# Side chains at an antibody interface with a carboxymuconolactone decarboxylase-like protein

The target is a carboxymuconolactone decarboxylase-like domain-containing protein from Alphaproteobacteria.

Target sequence: MALKKEDPAFQAGREMRKQLFGAGSIERLDAADDFHEPLENYVTAACFGETWTRPGLTLRERSLITMAICAALNRHTPLKRLVKCAVQNGATKEDIREVLLQTTLYIGVAGGVESWGLAAEALKEIDAY

Starting antibody Fv, with the heavy and light chains each numbered sequentially: VH: QVQLVQSGAEVKKPGASVKVSCKASGYTLSLGTLNWVRQAPGQGLEWMGDIHLVLNEKQYDKKFQGRVTMTRDTSISTAYMELSRLRSDDTAVYYCARITLRSDTRELEEVWGQGTTVTVSS VL: DIQMTQSPSFLSASVGDRVTITCRASQGTGNSLAWYQQKPEKAPKRLIYAASKLDSGVPSRFSGSGSGTEFTLTISSLQPEDFATYYCQQDSSTRWTFGQGTKLEIK

The predicted pose of the binder on its target:
């Protein structure tokens, strides 16, 4: 597990985070206190450096899958971020709608309806609605 | 293959503003962070700031804070850098640049525009 | 703010020489450092990223080393096309910072 900033996975992950989620994401990483630093380093290296960089799925596919997981688990802030990430990685408004429709089928209307509102908000925030 | 094409050379008087455009071809400009860098004649490279083309988040270097505005229009794959209250020492070549992840190798790829010469003279 | 200082600012060398350019950061940058070559009236061209990784198509006579605050660019056997200005650049603070440049001229 790569917890050190000198690790190649950390360097790759830091750039991936900046490209996917902007400078604000990196500012949170850099501002981590001693309690949060192990988590931020782990997420940067393992999630963004080692997993998001793998060739087996496209960045678009990874974005849509992660978006669906966030919708299913009611992770509101990550959901909005992943909708924007999906657009960045080539997903259309229609692609996002189809993923939400698929997800809602399996989690039920009551579980899914809020995710549609959050996705619409995210799309409006980046002028993609 | 992404290419960045910038607007043509401009001549301005002190106190005016200039707006330089940077248009992506081959891909939409809505992906990732785009940087603006300038270079005065005979001088080094100077980072002015960046804009995240999807999130519309901006950071400006302190030197330009208050005079620079970076915007984008994803519908025409174009980013803009506007510098106001021009002075003679703003005479420079202005570049846009971005770093992307190559889909095939997962290596970082760096693309620069051709540069836009801005001359500020009385 | 991270300041980047290159040494030397100016270098005169002959074809075939080994040339070393040093870049020092005011704060640690990890491996988030790049080296650029720029010829007159052209956009900069990145040679090295992540301190030591060669960009595609860059000749193997170029190499980079270092980490943290001190970095070097080495040209093992100088060629006529290598006479240019060289810049280091860091991105560890989410903001790009360039060194002041090193002008490499033929002796």
């Amino acid at each position: 597990m790569a917890l050190k900033k000198e690790d190649p996975a950390f360097q790759a992950g830091r750039e991936m985070r900046k490209q996917l989620f902007g400078a604000g994401s990196i500012e949170r990483l850099d501002a981590a206190d001693d309690f949060h630093e192990p988590l931020e380093n782990y997420v940067t290296a393992a999630c963004f450096g080692e997993t998001w960089t793998r060739p087996g799925l496209t960045l678009r596919e990874r974005s849509l899958i992660t978006m669906a997981i966030c919708a299913a688990l009611n992770r509101h802030t990550p959901l909005k971020r992943l909708v924007k990430c999906a657009v960045q990685n080539g997903a259309t408004k229609e692609d996002i709608r189809e993923v939400l429709l698929q997800t809602t089928l399996y989690i039920g209307v009551a579980g899914g309806v809020e995710s549609w509102g959050l996705a619409a908000e995210a799309l409006k925030e980046i002028d993609a609605y | 293959q992404v290419q960045l094409v910038q607007s043509g050379a401009e001549v301005k008087k002190p106190g005016a503003s200039v707006k330089v455009s940077c248009k992506a071809s081959g891909y939409t400009l809505s992906l990732g962070t785009l940087n603006w860098v300038r270079q005065a004649p005979g001088q080094g490279l100077e980072w002015m700031g960046d804009i995240h083309l999807v999130l519309n988040e901006k950071q400006y270097d302190k030197k330009f804070q208050g005079r620079v505005t970076m915007t984008r229009d994803t519908s025409i794959s174009t980013a803009y850098m506007e510098l106001s209250r021009l002075r003679s020492d703003d005479t420079a070549v202005y570049y846009c640049a971005r770093i992307t992840l190559r889909s095939d190798t997962r290596e970082l790829e760096e693309v620069w525009g051709q540069g836009t010469t801005v001359t500020v003279s009385s | 703010d991270i300041q980047m200082t290159q040494s030397p600012s100016f270098l005169s060398a002959s074809v075939g020489d080994r040339v070393t350019i040093t870049c020092r950061a005011s704060q640690g940058t990890g491996n988030s450092l790049a080296w650029y070559q720029q010829k007159p009236e052209k956009a900069p061209k990145r040679l090295i990223y992540a301190a030591s990784k060669l960009d595609s198509g860059v000749p193997s006579r170029f190499s980079g080393s270092g980490s943290g605050t001190e970095f070097t660019l080495t040209i093992s056997s100088l060629q006529p096309e290598d006479f240019a200005t060289y810049y280091c650049q860091q991105d560890s603070s989410t903001r790009w910072t360039f060194g002041q440049g090193t002008k490499l001229e033929i002796k």

All structures here are predictions, and every binding outcome is inferred from them rather than measured.

## The loops facing target Q88 and the N-terminal region

The first variant carries heavy L31I in CDR-H1, where the leucine rests against target Q88. It ranks lower than the starting design, and the leucine stays. The variant cannot be placed reliably on the target, so contacts do not explain the difference between these two isomers.

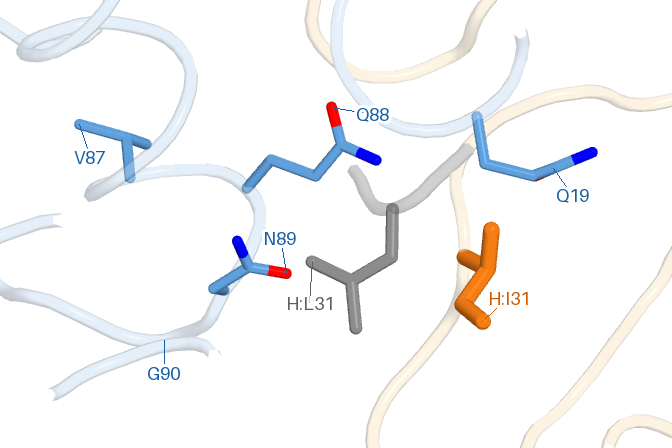
Heavy L31I, laid onto the earlier pose near target V87, Q88 and N89, with the old side chain gray, the new one orange and target residues blue. Here and below, any dashes link polar atoms that lie close in one sampled model; the text follows the consensus of the predictions, so the two can differ.

Heavy G32L adds a side chain to the neighboring glycine, which only grazes target Q19 and Q88. Predicted binding is greatly reduced. No dependable pose emerges, but a plausible reading is that the loop passes too close to the target to accommodate leucine, or needs glycine's backbone freedom.

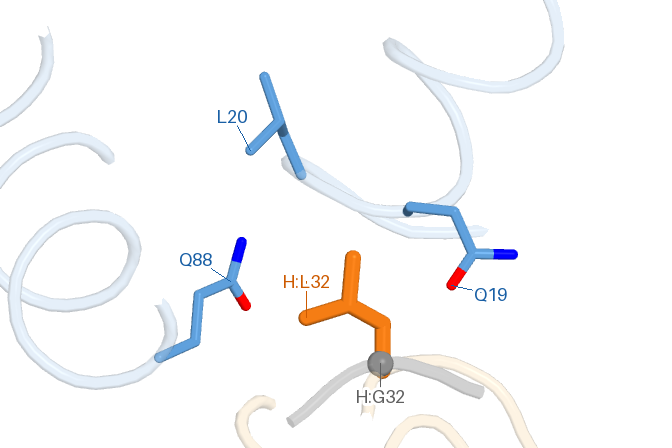
Heavy G32L beside target Q19, L20 and Q88.

In CDR-L3, light D91T removes an aspartate that forms a salt bridge with target K18 but also sits near the like-charged target E15. Predicted binding is essentially unchanged, and the replacement is not kept. Threonine hydrogen-bonds to target Q11 and, through its backbone, to target R14. Elsewhere, light N31 gains a hydrogen bond to the backbone of target E6, while heavy R72 loses its salt bridge with target D127. The gains and losses may roughly cancel.

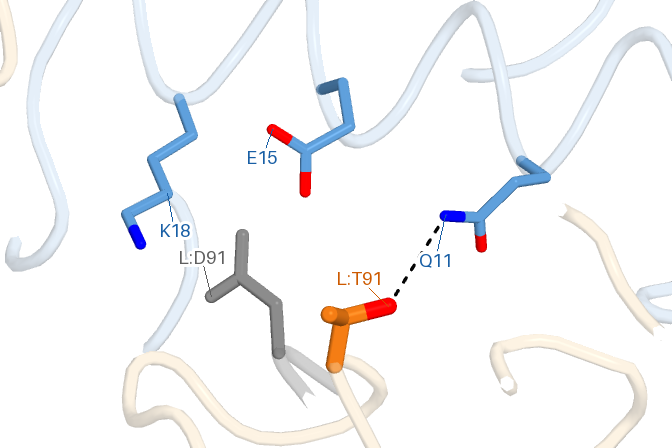
Light D91T with target Q11, E15 and K18.

Heavy H52T changes a CDR-H2 histidine that lies against target G22 and hydrogen-bonds to the backbone of target Q19. This variant scores below the starting design. Its placement is uncertain, though threonine may simply be too small to cover the surface that the ring reaches.

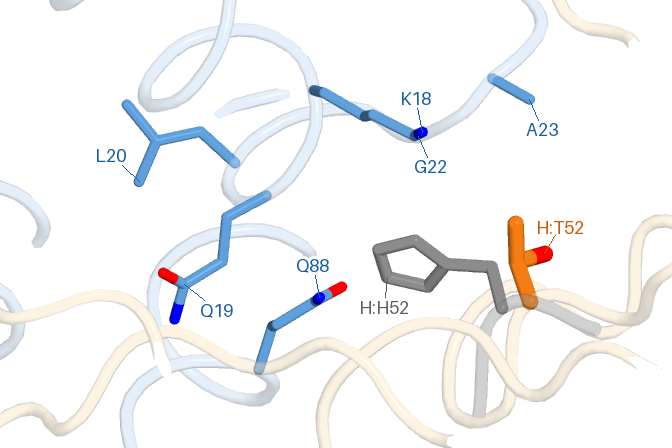
Heavy H52T near target Q19, G22 and Q88.

Light N31Y puts an aromatic ring in CDR-L1, where asparagine makes only glancing contact with target E6 and Q11. The ranking hardly moves, so the starting sequence remains the best design so far. Tyrosine both leans on target E6 and hydrogen-bonds to it, but such contacts at the rim may offer little over contact with water.

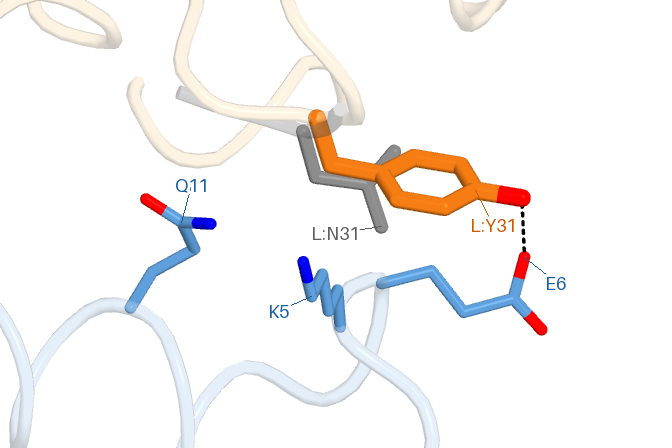
Light N31Y near target K5, E6 and Q11, with the old binder laid onto the new pose.

## CDR-L3 and CDR-H3

Light S92Y enlarges a CDR-L3 residue whose backbone hydrogen-bonds to target R14. The variant is predicted to bind much more tightly and becomes the best design so far.

Tyrosine keeps the backbone bond and also packs against target R14, whose long side chain and flat charged end suit an aromatic partner. The pose shifts as well. Heavy V54 trades target I126 for V87, heavy L101 reaches target Q19, and heavy S103 pairs backbone to backbone with target L59. Heavy H52 loses its bond to target Q19, and heavy L108 leaves target E15. The benefit probably reflects both the new packing and this resettling.

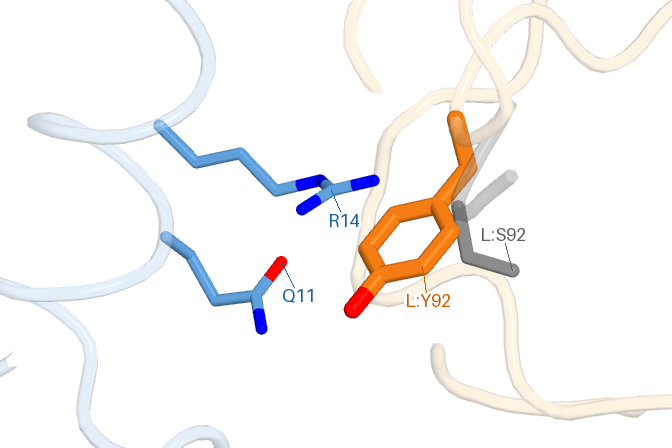
Light S92Y with target Q11 and R14.

On that background, heavy L101P replaces a CDR-H3 leucine nestled among target M16, Q19 and L59. It is computed to be strongly unfavorable. Proline retains only the packing on target M16. The pose moves, and although hydrogen bonds form to target Q19 and Q11, heavy L31 and V54 lose their packing on target Q88 and V87, respectively. Proline likely lacks the reach to span this patch and may also distort the loop.

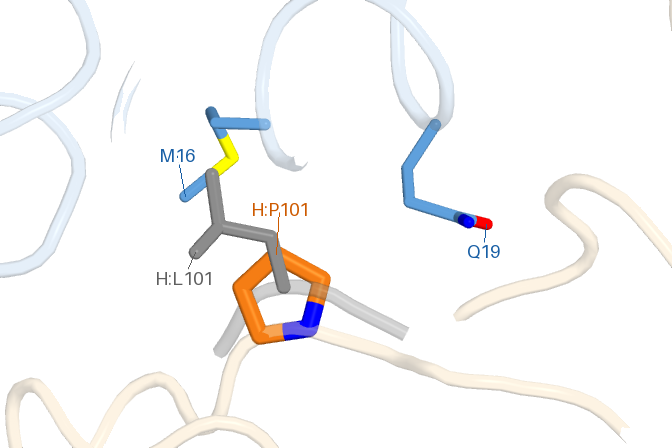
Heavy L101P near target M16 and Q19, with the old binder laid onto the new pose.

Light T94N swaps a threonine that touches target K18, A23 and I26 for a more polar residue. The result ranks far lower than the best design so far. Asparagine still touches target A23 and I26 and adds hydrogen bonds involving target K18 and A23, while heavy D50 gains a salt bridge with target K18. However, heavy L31, V54 and R72 lose contacts with target Q88, V87 and I126, respectively. The added polar bonds, which require shedding water, apparently fail to offset those losses.

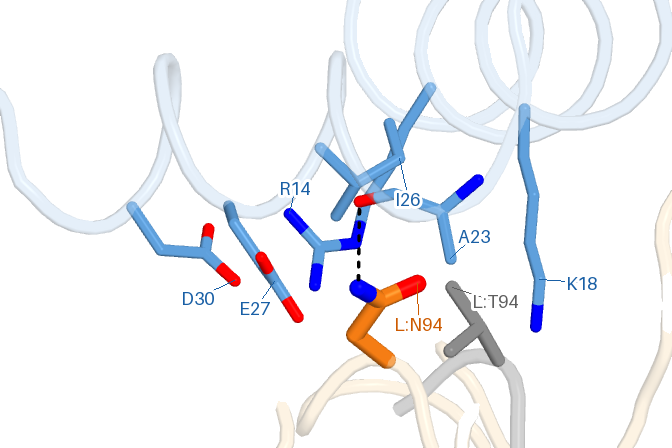
Light T94N among target K18, A23 and I26.

Heavy S103R alters a serine that touches target N89 and hydrogen-bonds to the backbone of target L59 and R60. Predicted binding is sharply reduced. Arginine instead bonds to the backbone of target W52, R54 and L57 and lies along target T53 and L59, close to the positive target R62. Packing on target V87, A23 and Q19 is lost elsewhere. Heavy R106 already uses this patch in the starting design, so crowding of positive charge may add to the cost.

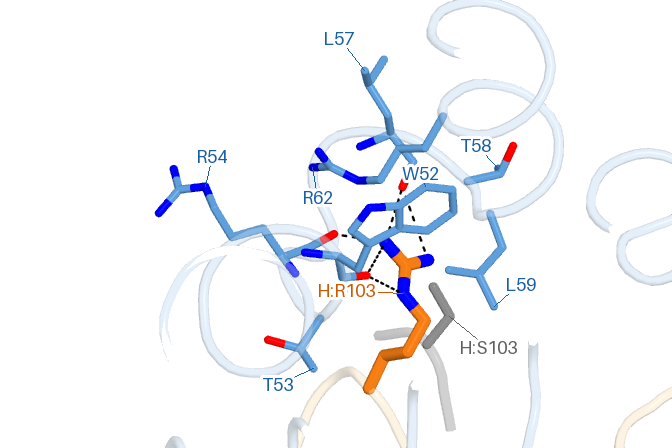
Heavy S103R near target W52, T53, L59 and R62, with the old binder laid onto the new pose.

## CDR-H2 and CDR-H1 along the target's K84–Q88 helix

Heavy L55N places an amide where leucine presses on target F21 and K84. The variant scores far below the best design so far. Asparagine exchanges that packing for a hydrogen bond to the backbone of target F21, and the pose shifts, gaining contacts at target K18 and Q19 but losing others at target V87, Q88 and I126. A phenyl ring and the hydrocarbon stem of a lysine probably favor a nonpolar neighbor.

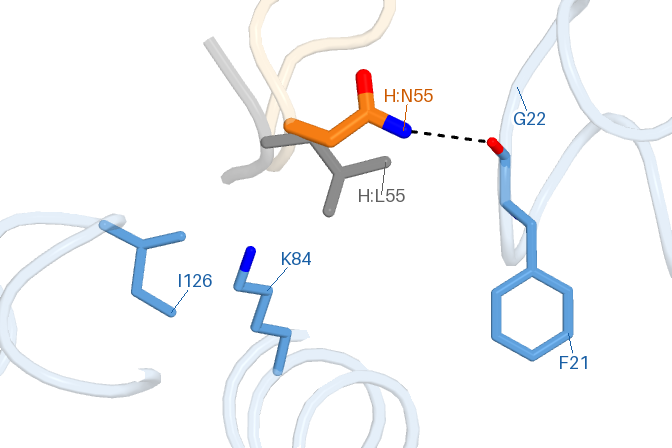
Heavy L55N beside target F21 and K84.

Heavy L31T returns to the leucine resting on target Q88. Predicted binding is improved, and the replacement is carried forward with light S92Y. Threonine preserves the packing, while heavy H52 loses a hydrogen bond to target Q88. A smaller, partly polar side chain may suit the glutamine better than leucine or isoleucine does, but the contacts alone do not explain the gain.

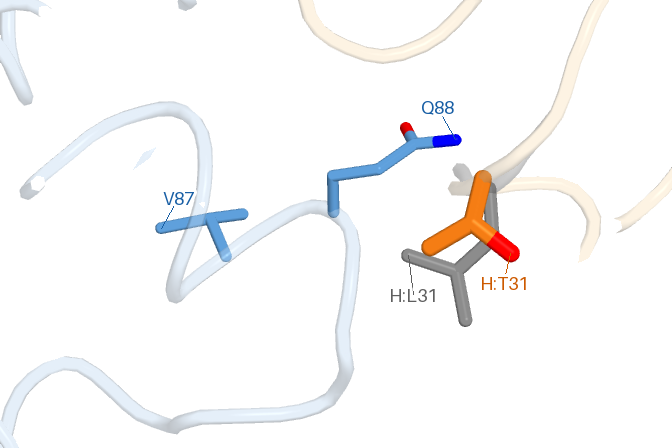
Heavy L31T with target V87 and Q88.

Heavy V54Y introduces a ring where valine fits against target V87 and Q88. This variant is predicted to bind far more weakly than the best design so far. It has no trustworthy pose, so a lack of room for tyrosine is only an inference.

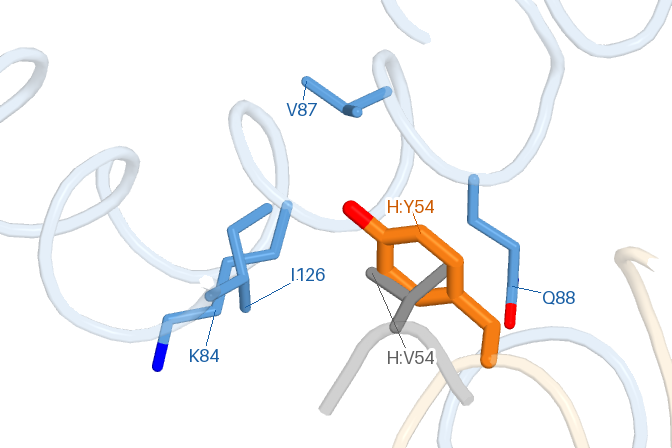
Heavy V54Y near target K84, V87, Q88 and I126.

## Around target R14, L59 and Q19

Light Y92E puts an acid in place of the tyrosine that lies against target R14 and bonds to it through the backbone. The replacement is computed to be unfavorable. Glutamate keeps both kinds of contact and even adds a salt bridge to target R14. An exposed charge pair may be worth less here than a broad aromatic face.

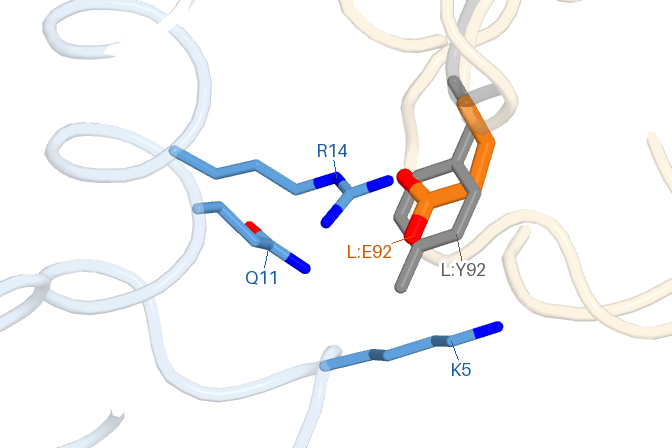
Light Y92E with target K5, Q11 and R14.

Heavy R102Q removes the charge from a CDR-H3 residue that just brushes target L59. The two designs rank about level, and arginine stays. Glutamine makes the same faint contact, suggesting that this side chain contributes little to the interface.

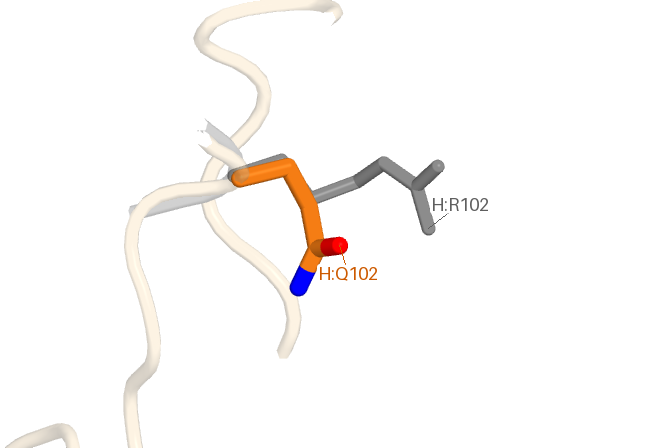
Heavy R102Q, with no target residue close enough to be drawn.

Light Y92T substitutes a short side chain for the ring covering target R14. It ranks far lower than the best design so far. The backbone hydrogen bond survives, but the packing disappears. Taken together, the variants here suggest that reach matters: serine and threonine fall short, glutamate offers some packing, and tyrosine serves best.

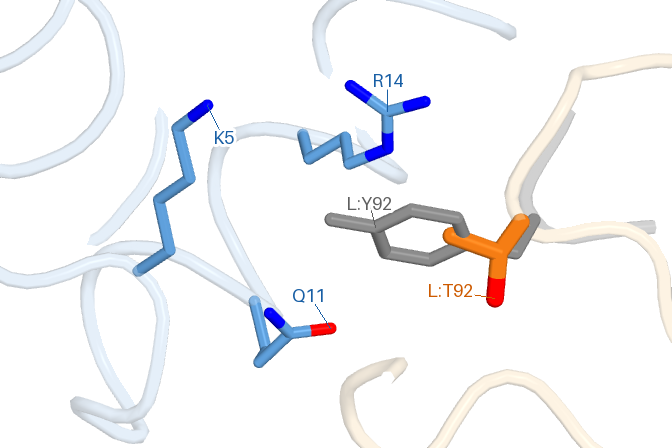
Light Y92T beside target K5, Q11 and R14.

Heavy H52F replaces a histidine that by now only skims target Q19, G22 and Q88. The variant scores above the best design so far and takes its place. Phenylalanine packs against target Q19, F21, G22 and Q88, although heavy Q59 loses contact with target A23 and heavy R72 loses its bond to the backbone of target I126. With histidine's hydrogen bonds already gone, a larger nonpolar ring probably fills the space better, consistent with the lower rank of the small threonine earlier.

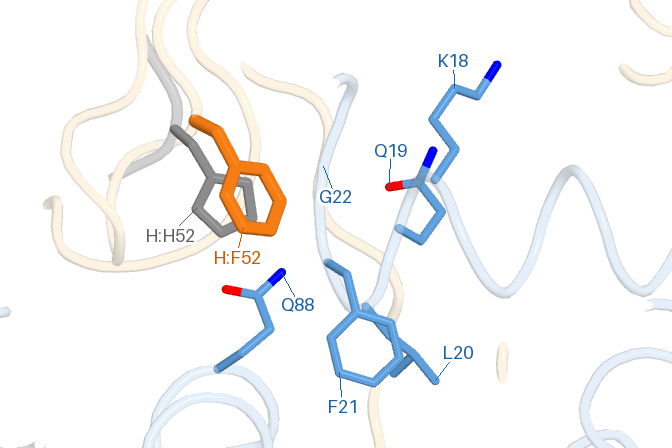
Heavy H52F among target Q19, F21, G22 and Q88.

Heavy L108V shortens a CDR-H3 leucine that leans on target Q19. Predicted binding is about the same, and leucine is retained. Valine scarcely reaches target E15 and Q19, so the packing it gives up seems to matter little.

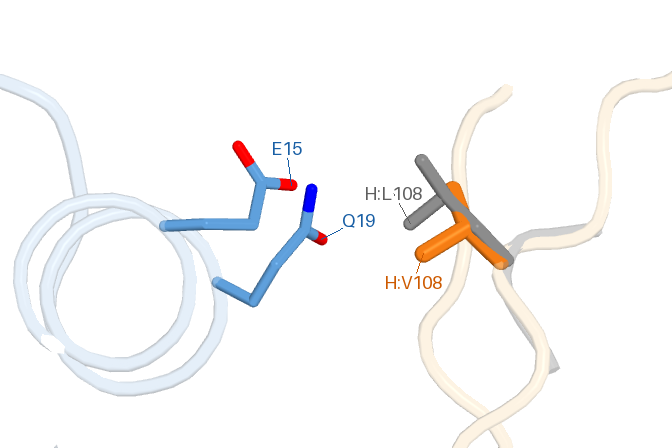
Heavy L108V near target E15 and Q19.

## The whole interface

The best design overall combines light S92Y + heavy L31T + heavy H52F. It ranks far higher than the starting design, and its interface is predicted with confidence.

Final sequence: VH: QVQLVQSGAEVKKPGASVKVSCKASGYTLSTGTLNWVRQAPGQGLEWMGDIFLVLNEKQYDKKFQGRVTMTRDTSISTAYMELSRLRSDDTAVYYCARITLRSDTRELEEVWGQGTTVTVSS VL: DIQMTQSPSFLSASVGDRVTITCRASQGTGNSLAWYQQKPEKAPKRLIYAASKLDSGVPSRFSGSGSGTEFTLTISSLQPEDFATYYCQQDYSTRWTFGQGTKLEIK

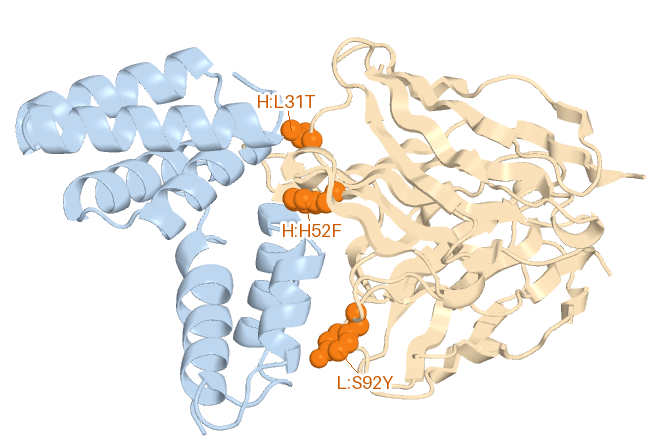
The whole final complex, with the target pale blue, the binder pale orange and the side chains that differ from the start as orange spheres.

Against this target, the predictions favor well-fitted packing over extra polar bonds. Aromatic rings suit light 92, against target R14, and heavy 52, between target Q19, F21, G22 and Q88. Around target Q88, compact residues are preferred: threonine at heavy 31, glycine at heavy 32 and valine at heavy 54. Leucine suits heavy 55, beside target K84, and heavy 101, across target M16, Q19 and L59. Light T94 supplies packing on target K18, A23 and I26, while the small heavy S103 bonds to the backbone of target L59 and R60.

The replacements tried at light 31 and 91 and heavy 102 and 108 make little computed difference. The predictions disfavor bulk at heavy 32 or 54, short side chains at light 92 or heavy 52, proline at heavy 101, another arginine near target R62, and asparagine in place of heavy L55 or light T94.